# A helical minibinder at the surface of NreC

The target is the oxygen regulatory protein NreC from Planctomycetota: MQNIHYVSAFDRRARFVSFFQCSDSLQYDPNRLLGQTMGEHLNDQDQARRIRAAFSECLFTGEPQYCTWRGEYGELLRARFETVEQHSDRHLHSDDEVVAIAITFRLPEPIDLSDRETEIVRMICRDMSSAEIAEELGVKSSTVETHRQNIRQKLGVKGTAGIVLFAVQHGLLE

The starting binder has 82 residues: MSESFDDLIKKIIKKFQKFIYEMREEYVKEVEVVKKNFGEEGAKEVIEEIEEQLDRQIDIIRGVIIAFIKKIRKGADEDEED

Folding the sequences together gives this model.
């Protein structure tokens, strides 16, 4: 499940009309963003163009569109764009009227697990004990315990439930 | 003017309600994955964590809806005073 980071609204020129910070960390200042074109705050024209392309596609199709990018703090962000525009333009003469909203999520950072580490995580998620994993891999149980501790430290989690939650949130379990 | 802002509010609420529905469907999928891959007792703690995350995200969306309504209606009141 993705964590909502902020919610925003945009006019037809793709300028921020509203901005609601939803998280407690890596916050953006609405006073810097309101009135600016989406993506311009990033100083990365390729990302800005991709974000605006998703916005334009959302308006054109009327269907939700998604875009993922690195935010100003280097965090991984993904927006879901939704149009709220009527199909007719004759009542929308003002460029300042809201035509779309975006729900922007902060995605977990990818963690580079080796193939062996990923295999062990999957066996942990099948409720296998260290002894059962050791037998499956042909190693000592103490070796598996060392791997489990190293995996927990690498993931920044405290126990088996933390490993399982990480695996669910990173799509390692199906 | 007031009717136009009410129509915008209704569309925004509908989009957020659709998103809440989709979050609940994702919760069901995550719980199913956990139950299939984790023992019953351990699954309980992970499921509780997923439920707390879902509830917090829904509360965030509800707060945003209220903020949108207040902002749009404040704008409508200012326009009528002119």
């Amino acid at each position: 499940m993705q964590n909502i980071h902020y919610v925003s609204a945009f006019d037809r020129r793709a300028r921020f009309v509203s901005f609601f910070q939803c998280s407690d960390s890596l916050q953006y200042d609405p006073n810097r963003l309101l009135g600016q074109t989406m993506g311009e705050h990033l100083n990365d024209q390729d990302q800005a163009r991709r974000i605006r392309a998703a916005f334009s596609e959302c308006l054109f199709t009327g269907e939700p569109q998604y875009c993922t990018w690195r935010g100003e703090y280097g965090e991984l962000l993904r927006a879901r764009f939704e149009t709220v525009e009527q199909h007719s333009d004759r009542h929308l003469h003002s460029d300042d009227e809201v035509v779309a909203i975006a729900i922007t999520f902060r995605l977990p950072e990818p963690i580079d697990l080796s193939d062996r580490e990923t295999e062990i995580v999957r066996m942990i998620c099948r409720d296998m004990s260290s002894a059962e994993i050791a037998e499956e891999l042909g190693v000592k149980s103490s070796t598996v315990e060392t791997h489990r501790q190293n995996i927990r430290q690498k993931l920044g989690v405290k126990g088996t439930a933390g490993i399982v939650l990480f695996a669910v949130q990173h799509g390692l379990l199906e | 003017m007031s009717e136009s802002f009410d129509d915008l509010i209704k569309k925004i609420i509908k989009k957020f309600q659709k998103f809440i529905y989709e979050m609940r469907e994702e919760y069901v999928k995550e719980v199913e994955v956990v139950k299939k891959n984790f023992g019953e007792e351990g699954a309980k703690e992970v499921i509780e964590e997923i439920e707390e995350q879902l509830d917090r995200q829904i509360d965030i969306i509800r707060g945003v809806i209220i903020a949108f309504i207040k902002k749009i209606r404040k704008g409508a009141d200012e326009d009528e005073e002119d």

The binder lays two helices across a site with several parts. The target's strands offer a hydrophobic face, including Val7, Phe20, Ile101 and Ile103, bordered by the charged Arg80 and Glu82. A target helix adds a nonpolar patch of Ala161, Val164, Leu165 and Val168, while the N-terminal segment, Met1 to Ile4, exposes backbone groups for hydrogen bonding.

All structures and binding effects described here are computed, not measured. Each mutant is compared with the parent sequence, meaning the best design up to that point.

## 1. E22Q and Q57N

With E22Q and Q57N, predicted binding is reduced. Binder Glu22 forms a salt bridge with target Arg80, which the neutral Gln22 turns into a hydrogen bond. Binder Asn57 still reaches the target's N-terminal backbone, so the lost charge is the likelier cause, although neither substitution is tested alone.

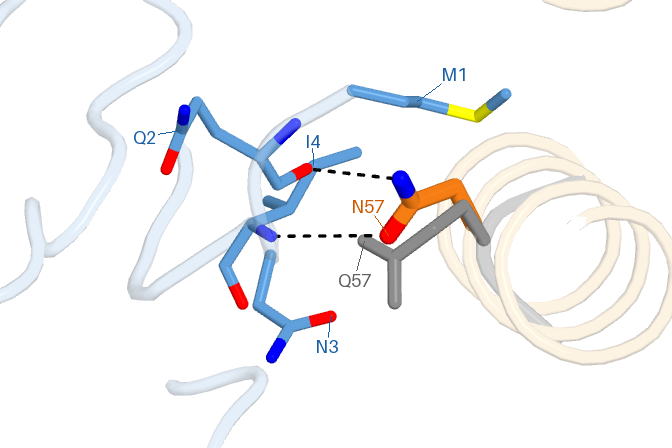
Q57N beside target Met1 to Ile4, with the old side chain in gray, the new one in orange and target residues in blue. Throughout, dashed lines are the polar contacts of just the one model drawn; only those that persist from model to model count as bonds in the text.

## 2. F16H and Y27V

The mutant carrying F16H and Y27V is predicted to bind far more weakly. No reliable bound arrangement emerges. In the parent sequence, Phe16 rests against target Val7, Ile101 and Ile103, whereas Tyr27 only grazes target Met1. A polar imidazole probably suits the hydrophobic cluster poorly.

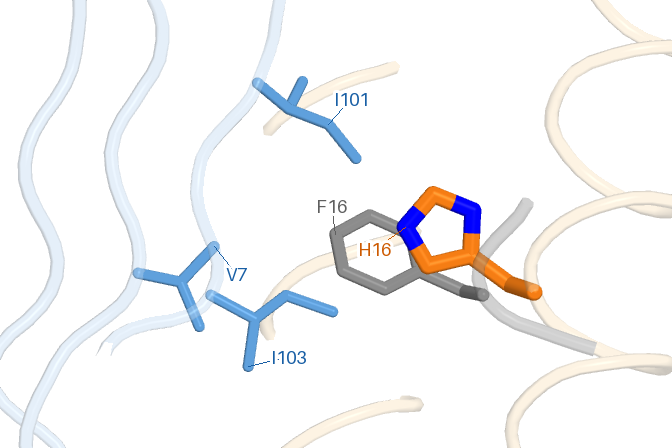
F16H with target Val7, Ile101 and Ile103.

## 3. E30R, V46K, I60L and K71F

Combining E30R, V46K, I60L and K71F greatly reduces predicted binding. The binder shifts: its Arg30 lacks the hydrogen bond to the target's Met1 backbone, Lys46 loses target Ala161 and Val164, and Leu60 loses target Cys22. Binder Phe71 trades hydrogen bonds for aromatic contacts. Placing a charge on the nonpolar helical patch is one plausible cost among several.

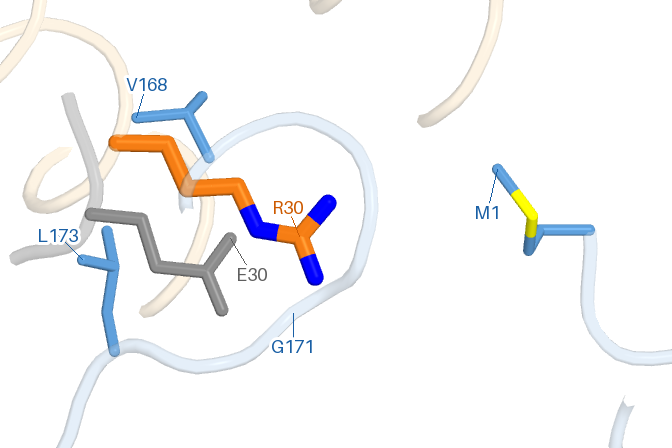
E30R with target Met1, Val168, Gly171 and Leu173.

## 4. F16H and V46T

Predicted binding falls sharply with F16H and V46T. The complex cannot be modelled with confidence, so the new contacts are unknown. Threonine brings a hydroxyl to where binder Val46 meets target Ala161, Val164 and Leu165, but the resemblance to mutant 2 casts suspicion on F16H.

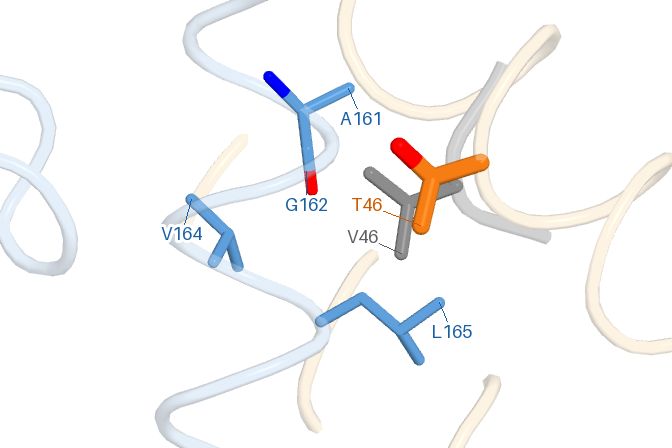
V46T with target Ala161, Gly162, Val164 and Leu165.

## 5. V33H and G39N

V33H and G39N leave predicted binding essentially unchanged. Binder Val33 skims target Leu173, while His33 lies against target Val168. In the binder's loop, Asn39 gains only a faint contact with target Asp127. Both positions appear tolerant, and the starting design remains the parent sequence.

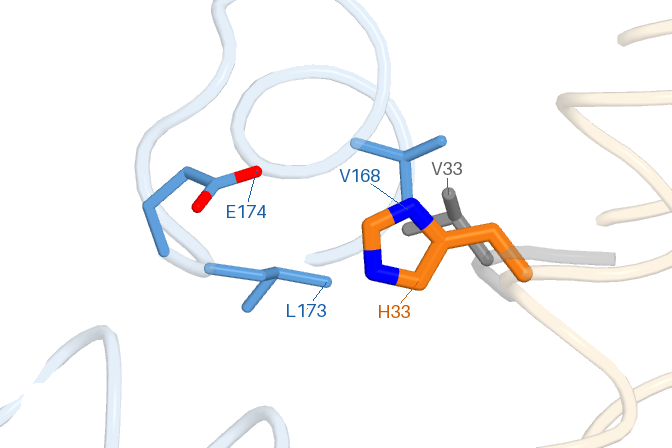
V33H with target Val168, Leu173 and Glu174.

## 6. F38M and G75R

With F38M and G75R, the binder is predicted to bind more tightly. Its flexible Met38 keeps the phenylalanine's contact with target Val164 and also reaches Asp127. Binder Arg75 hydrogen-bonds to the backbone of target Asp96, where glycine has no lasting partner. Either substitution could supply the gain, and both pass into the new parent sequence.

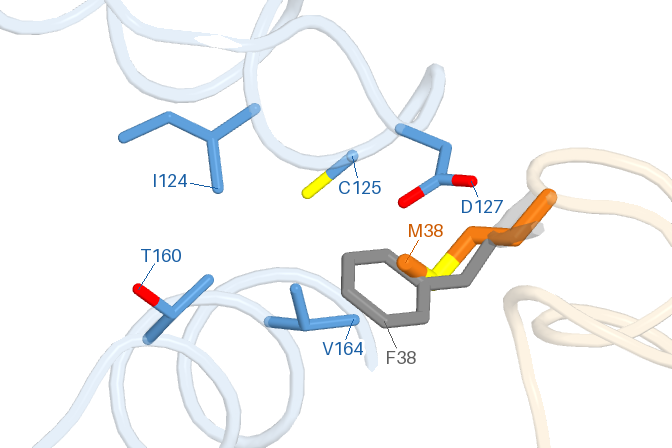
F38M with target Cys125, Asp127 and Val164.

## 7. D7G and E22D

Predicted binding stays about level with D7G and E22D, and neither is kept. Binder position 7 hardly engages the target in either form. The shorter Asp22 preserves the salt bridge to target Arg80, suggesting, alongside mutant 1, that charge matters more here than length.

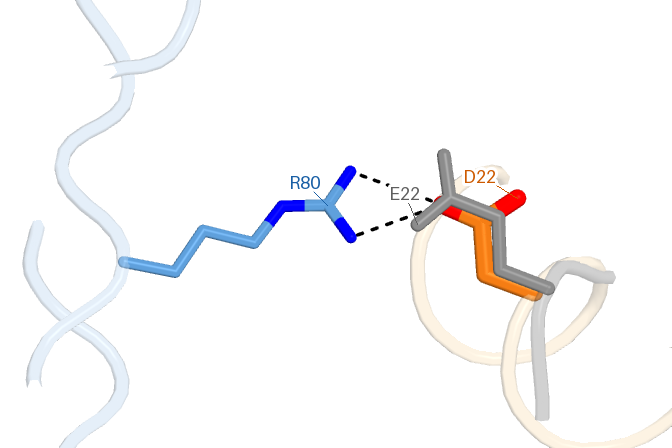
E22D with target Arg80.

## 8. Q53E and F68R

Q53E and F68R give a mutant predicted to bind much more weakly. Binder Glu53 touches target Met1 but loses the hydrogen bond to Gln169. Binder Phe68 covers target Val7, Ala9, Phe20 and Ile101, whereas Arg68 lies against target Val84 instead. The hydrophobic face may reject the charge and force a rearrangement.

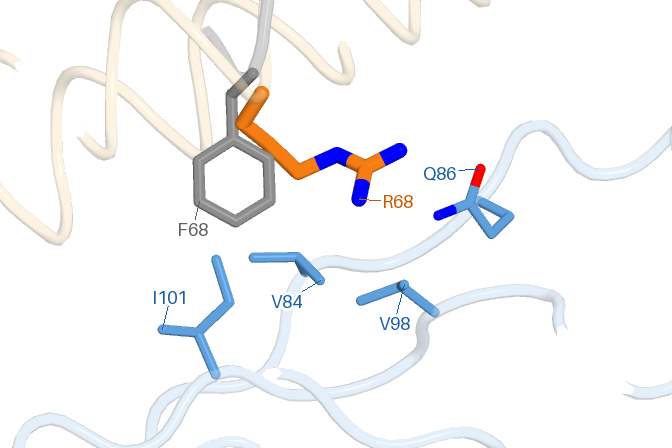
F68R, with the old binder overlaid on the new pose, near target Val84, Gln86, Val98 and Ile101.

## 9. S4D, L8M, E22Y and N37G

Together, S4D, L8M, E22Y and N37G reduce predicted binding. Binder Tyr22 gives up the salt bridge to target Arg80, Met8 lacks leucine's close fit against target Val84 and Val98, and Gly37 has no side chain to rest on target Leu173. A new contact between binder Asp4 and target His91 apparently cannot compensate.

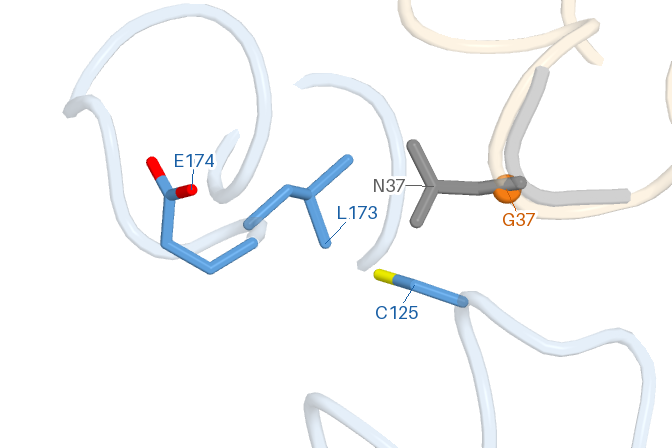
N37G with target Cys125, Leu173 and Glu174.

## 10. F16M and I61K

For F16M with I61K, predicted binding is greatly reduced. Binder Met16 retains target Val7 and Ile101 but loses Ile103. Binder Lys61 stays against target Ile4 and adds a hydrogen bond to the Gln2 backbone. Poorer coverage of the strands may be responsible, as may the new charge beside a hydrophobic side chain.

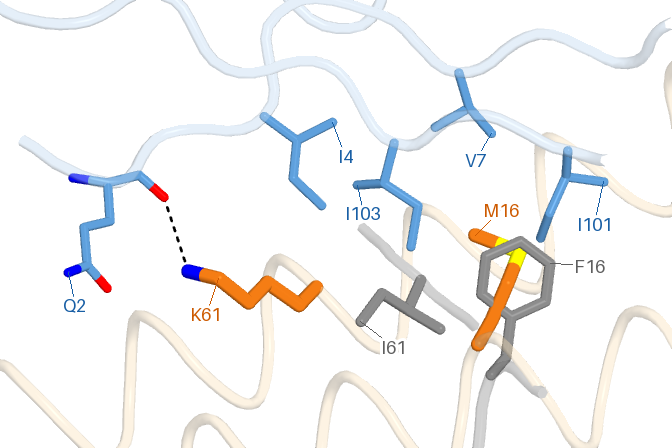
F16M and I61K with target Gln2, Ile4, Val7, Ile101 and Ile103.

## 11. S4R, E49M, F68L and D79K

S4R, E49M, F68L and D79K improve predicted binding, and this mutant becomes the parent sequence. Binder Met49 settles onto target Ala161 and Leu165, a nonpolar surface that glutamate scarcely reaches. Binder Lys79, replacing an unengaged aspartate, forms a salt bridge with target Asp96 and a hydrogen bond with Ser94.

Meanwhile, binder Arg4 only brushes target Glu97, and Leu68 keeps just target Phe20 among the phenylalanine's partners. The gain plausibly comes from positions 49 and 79, but the contributions cannot be separated.

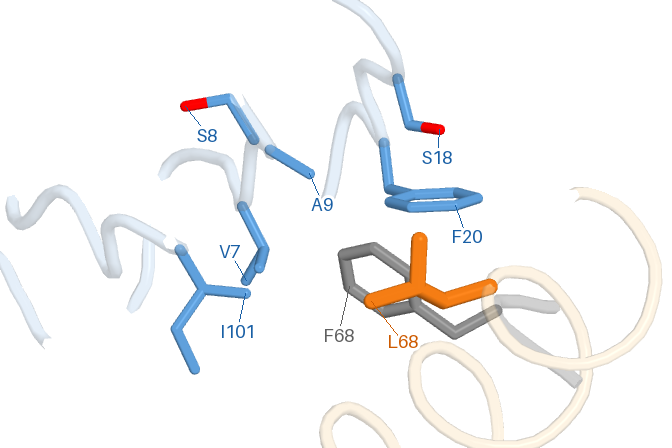
F68L with target Val7, Ala9, Phe20 and Ile101.

## 12. F16L, V34R, R75K and K79M

Much weaker binding is predicted for F16L, V34R, R75K and K79M. Binder Leu16 no longer reaches target Val7, and position 34 moves from target Val168 to Val164. Binder Lys75 and Met79 both lose the salt bridges to target Asp96, even though position 75 stays positive. Hydrophobic and ionic losses probably add together.

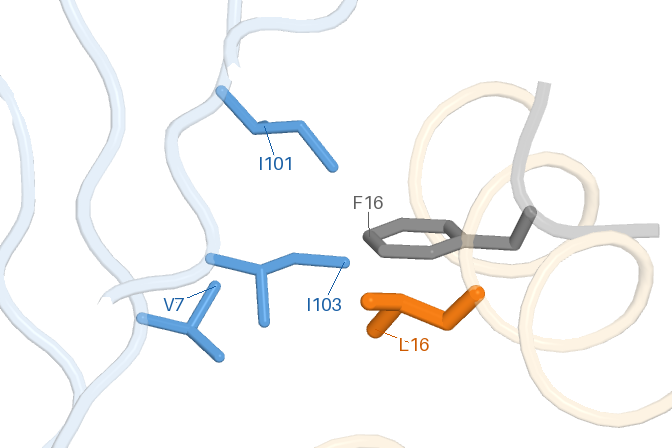
F16L with target Val7, Ile101 and Ile103.

## 13. K15E and I60V

The mutant with K15E and I60V is predicted to bind more weakly. Reversing the charge of binder Lys15 replaces its salt bridge to target Glu82 with a likely repulsion. The binder's smaller Val60 keeps target Cys22 but loses Ile4, which may add to the cost.

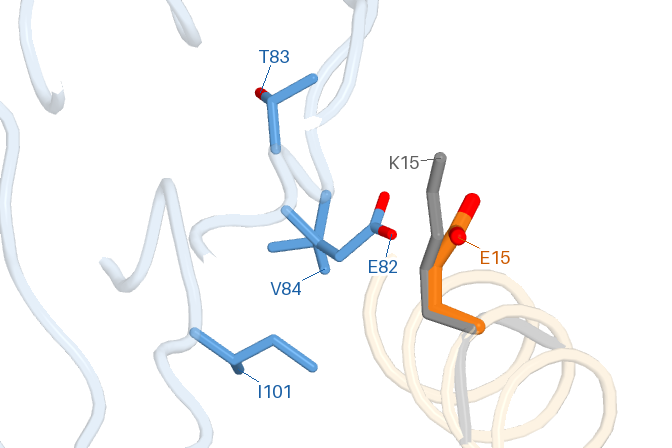
K15E with target Glu82, Thr83, Val84 and Ile101.

## 14. R4Q, K15Q, E26R and E30H

With R4Q, K15Q, E26R and E30H, predicted binding is strongly reduced. Binder Gln15 exchanges the salt bridge to target Glu82 for a hydrogen bond to the Thr83 backbone. Binder His30 loses the hydrogen bonds to target Met1 and Gln169. These changes probably matter more than the faint contacts lost at binder positions 4 and 26.

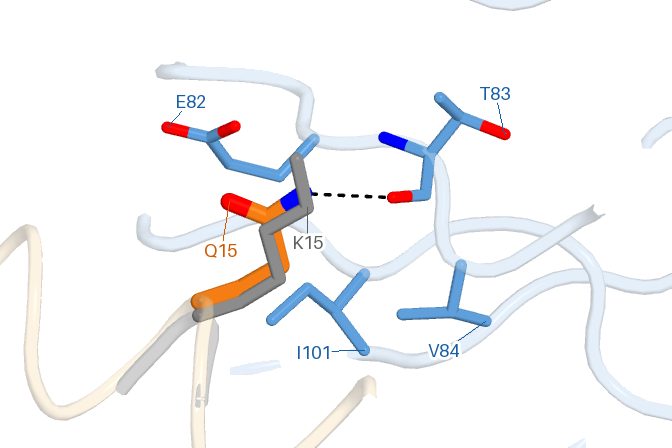
K15Q with target Glu82, Thr83, Val84 and Ile101.

## 15. K71F and I72L

K71F and I72L make little difference to predicted binding, so the parent sequence stands. Binder Phe71 lies against target Val17 and Ser18, where lysine makes only glancing contact, and Leu72 remains as marginal as isoleucine. This tolerance suggests that K71F is not the main liability in mutant 3.

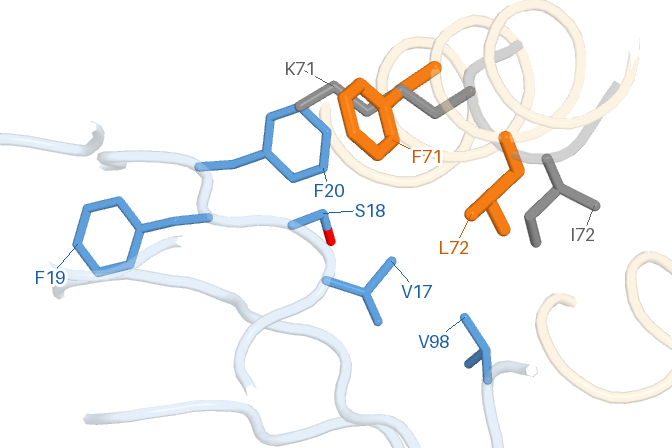
K71F and I72L with target Val17 to Phe20 and Val98.

## The resulting design

The best design overall is mutant 11, which carries S4R, F38M, E49M, F68L, G75R and D79K. Its interface is modelled with confidence, and it is predicted to bind more tightly than the starting binder.

Its sequence is: MSERFDDLIKKIIKKFQKFIYEMREEYVKEVEVVKKNMGEEGAKEVIEMIEEQLDRQIDIIRGVIIALIKKIRKRADEKEED

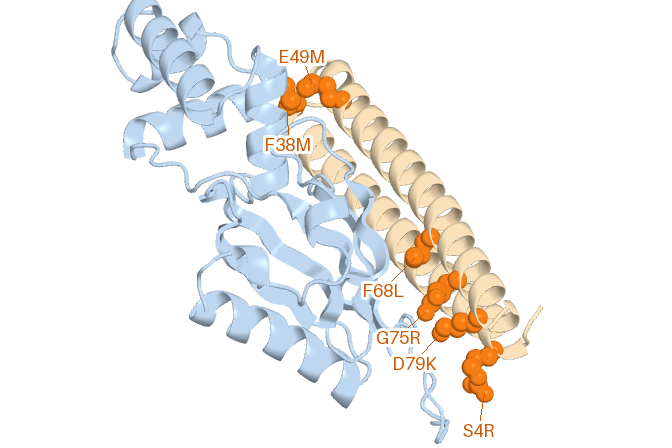
The final complex, with the target in pale blue, the binder in pale orange and the side chains that differ from the start as orange spheres.

## What NreC asks of a binder

The predictions favor nonpolar side chains over both hydrophobic patches. On the target's strands, binder Phe16 appears central, supported by Phe19, Val64 and leucine or phenylalanine at position 68. Every mutant replacing Phe16 fares far worse, although each also carries other substitutions. The target's helical patch suits binder Met38, Val46, Met49 and Ile50.

Around these patches, the predictions favor complementary charges: an acid at binder position 22 for target Arg80, lysine at 15 for target Glu82, and Arg75 and Lys79 for target Asp96. Binder Glu30, Gln53 and Gln57 supply hydrogen bonds to the target's N-terminal backbone.

Since substitutions always come in groups, the cautions are inferences too. The predictions argue against histidine or aliphatic residues at binder position 16, polar or charged residues at 46, positive charges at 34, 61 and 68, and neutralizing or reversing the charges at 15, 22 and 30.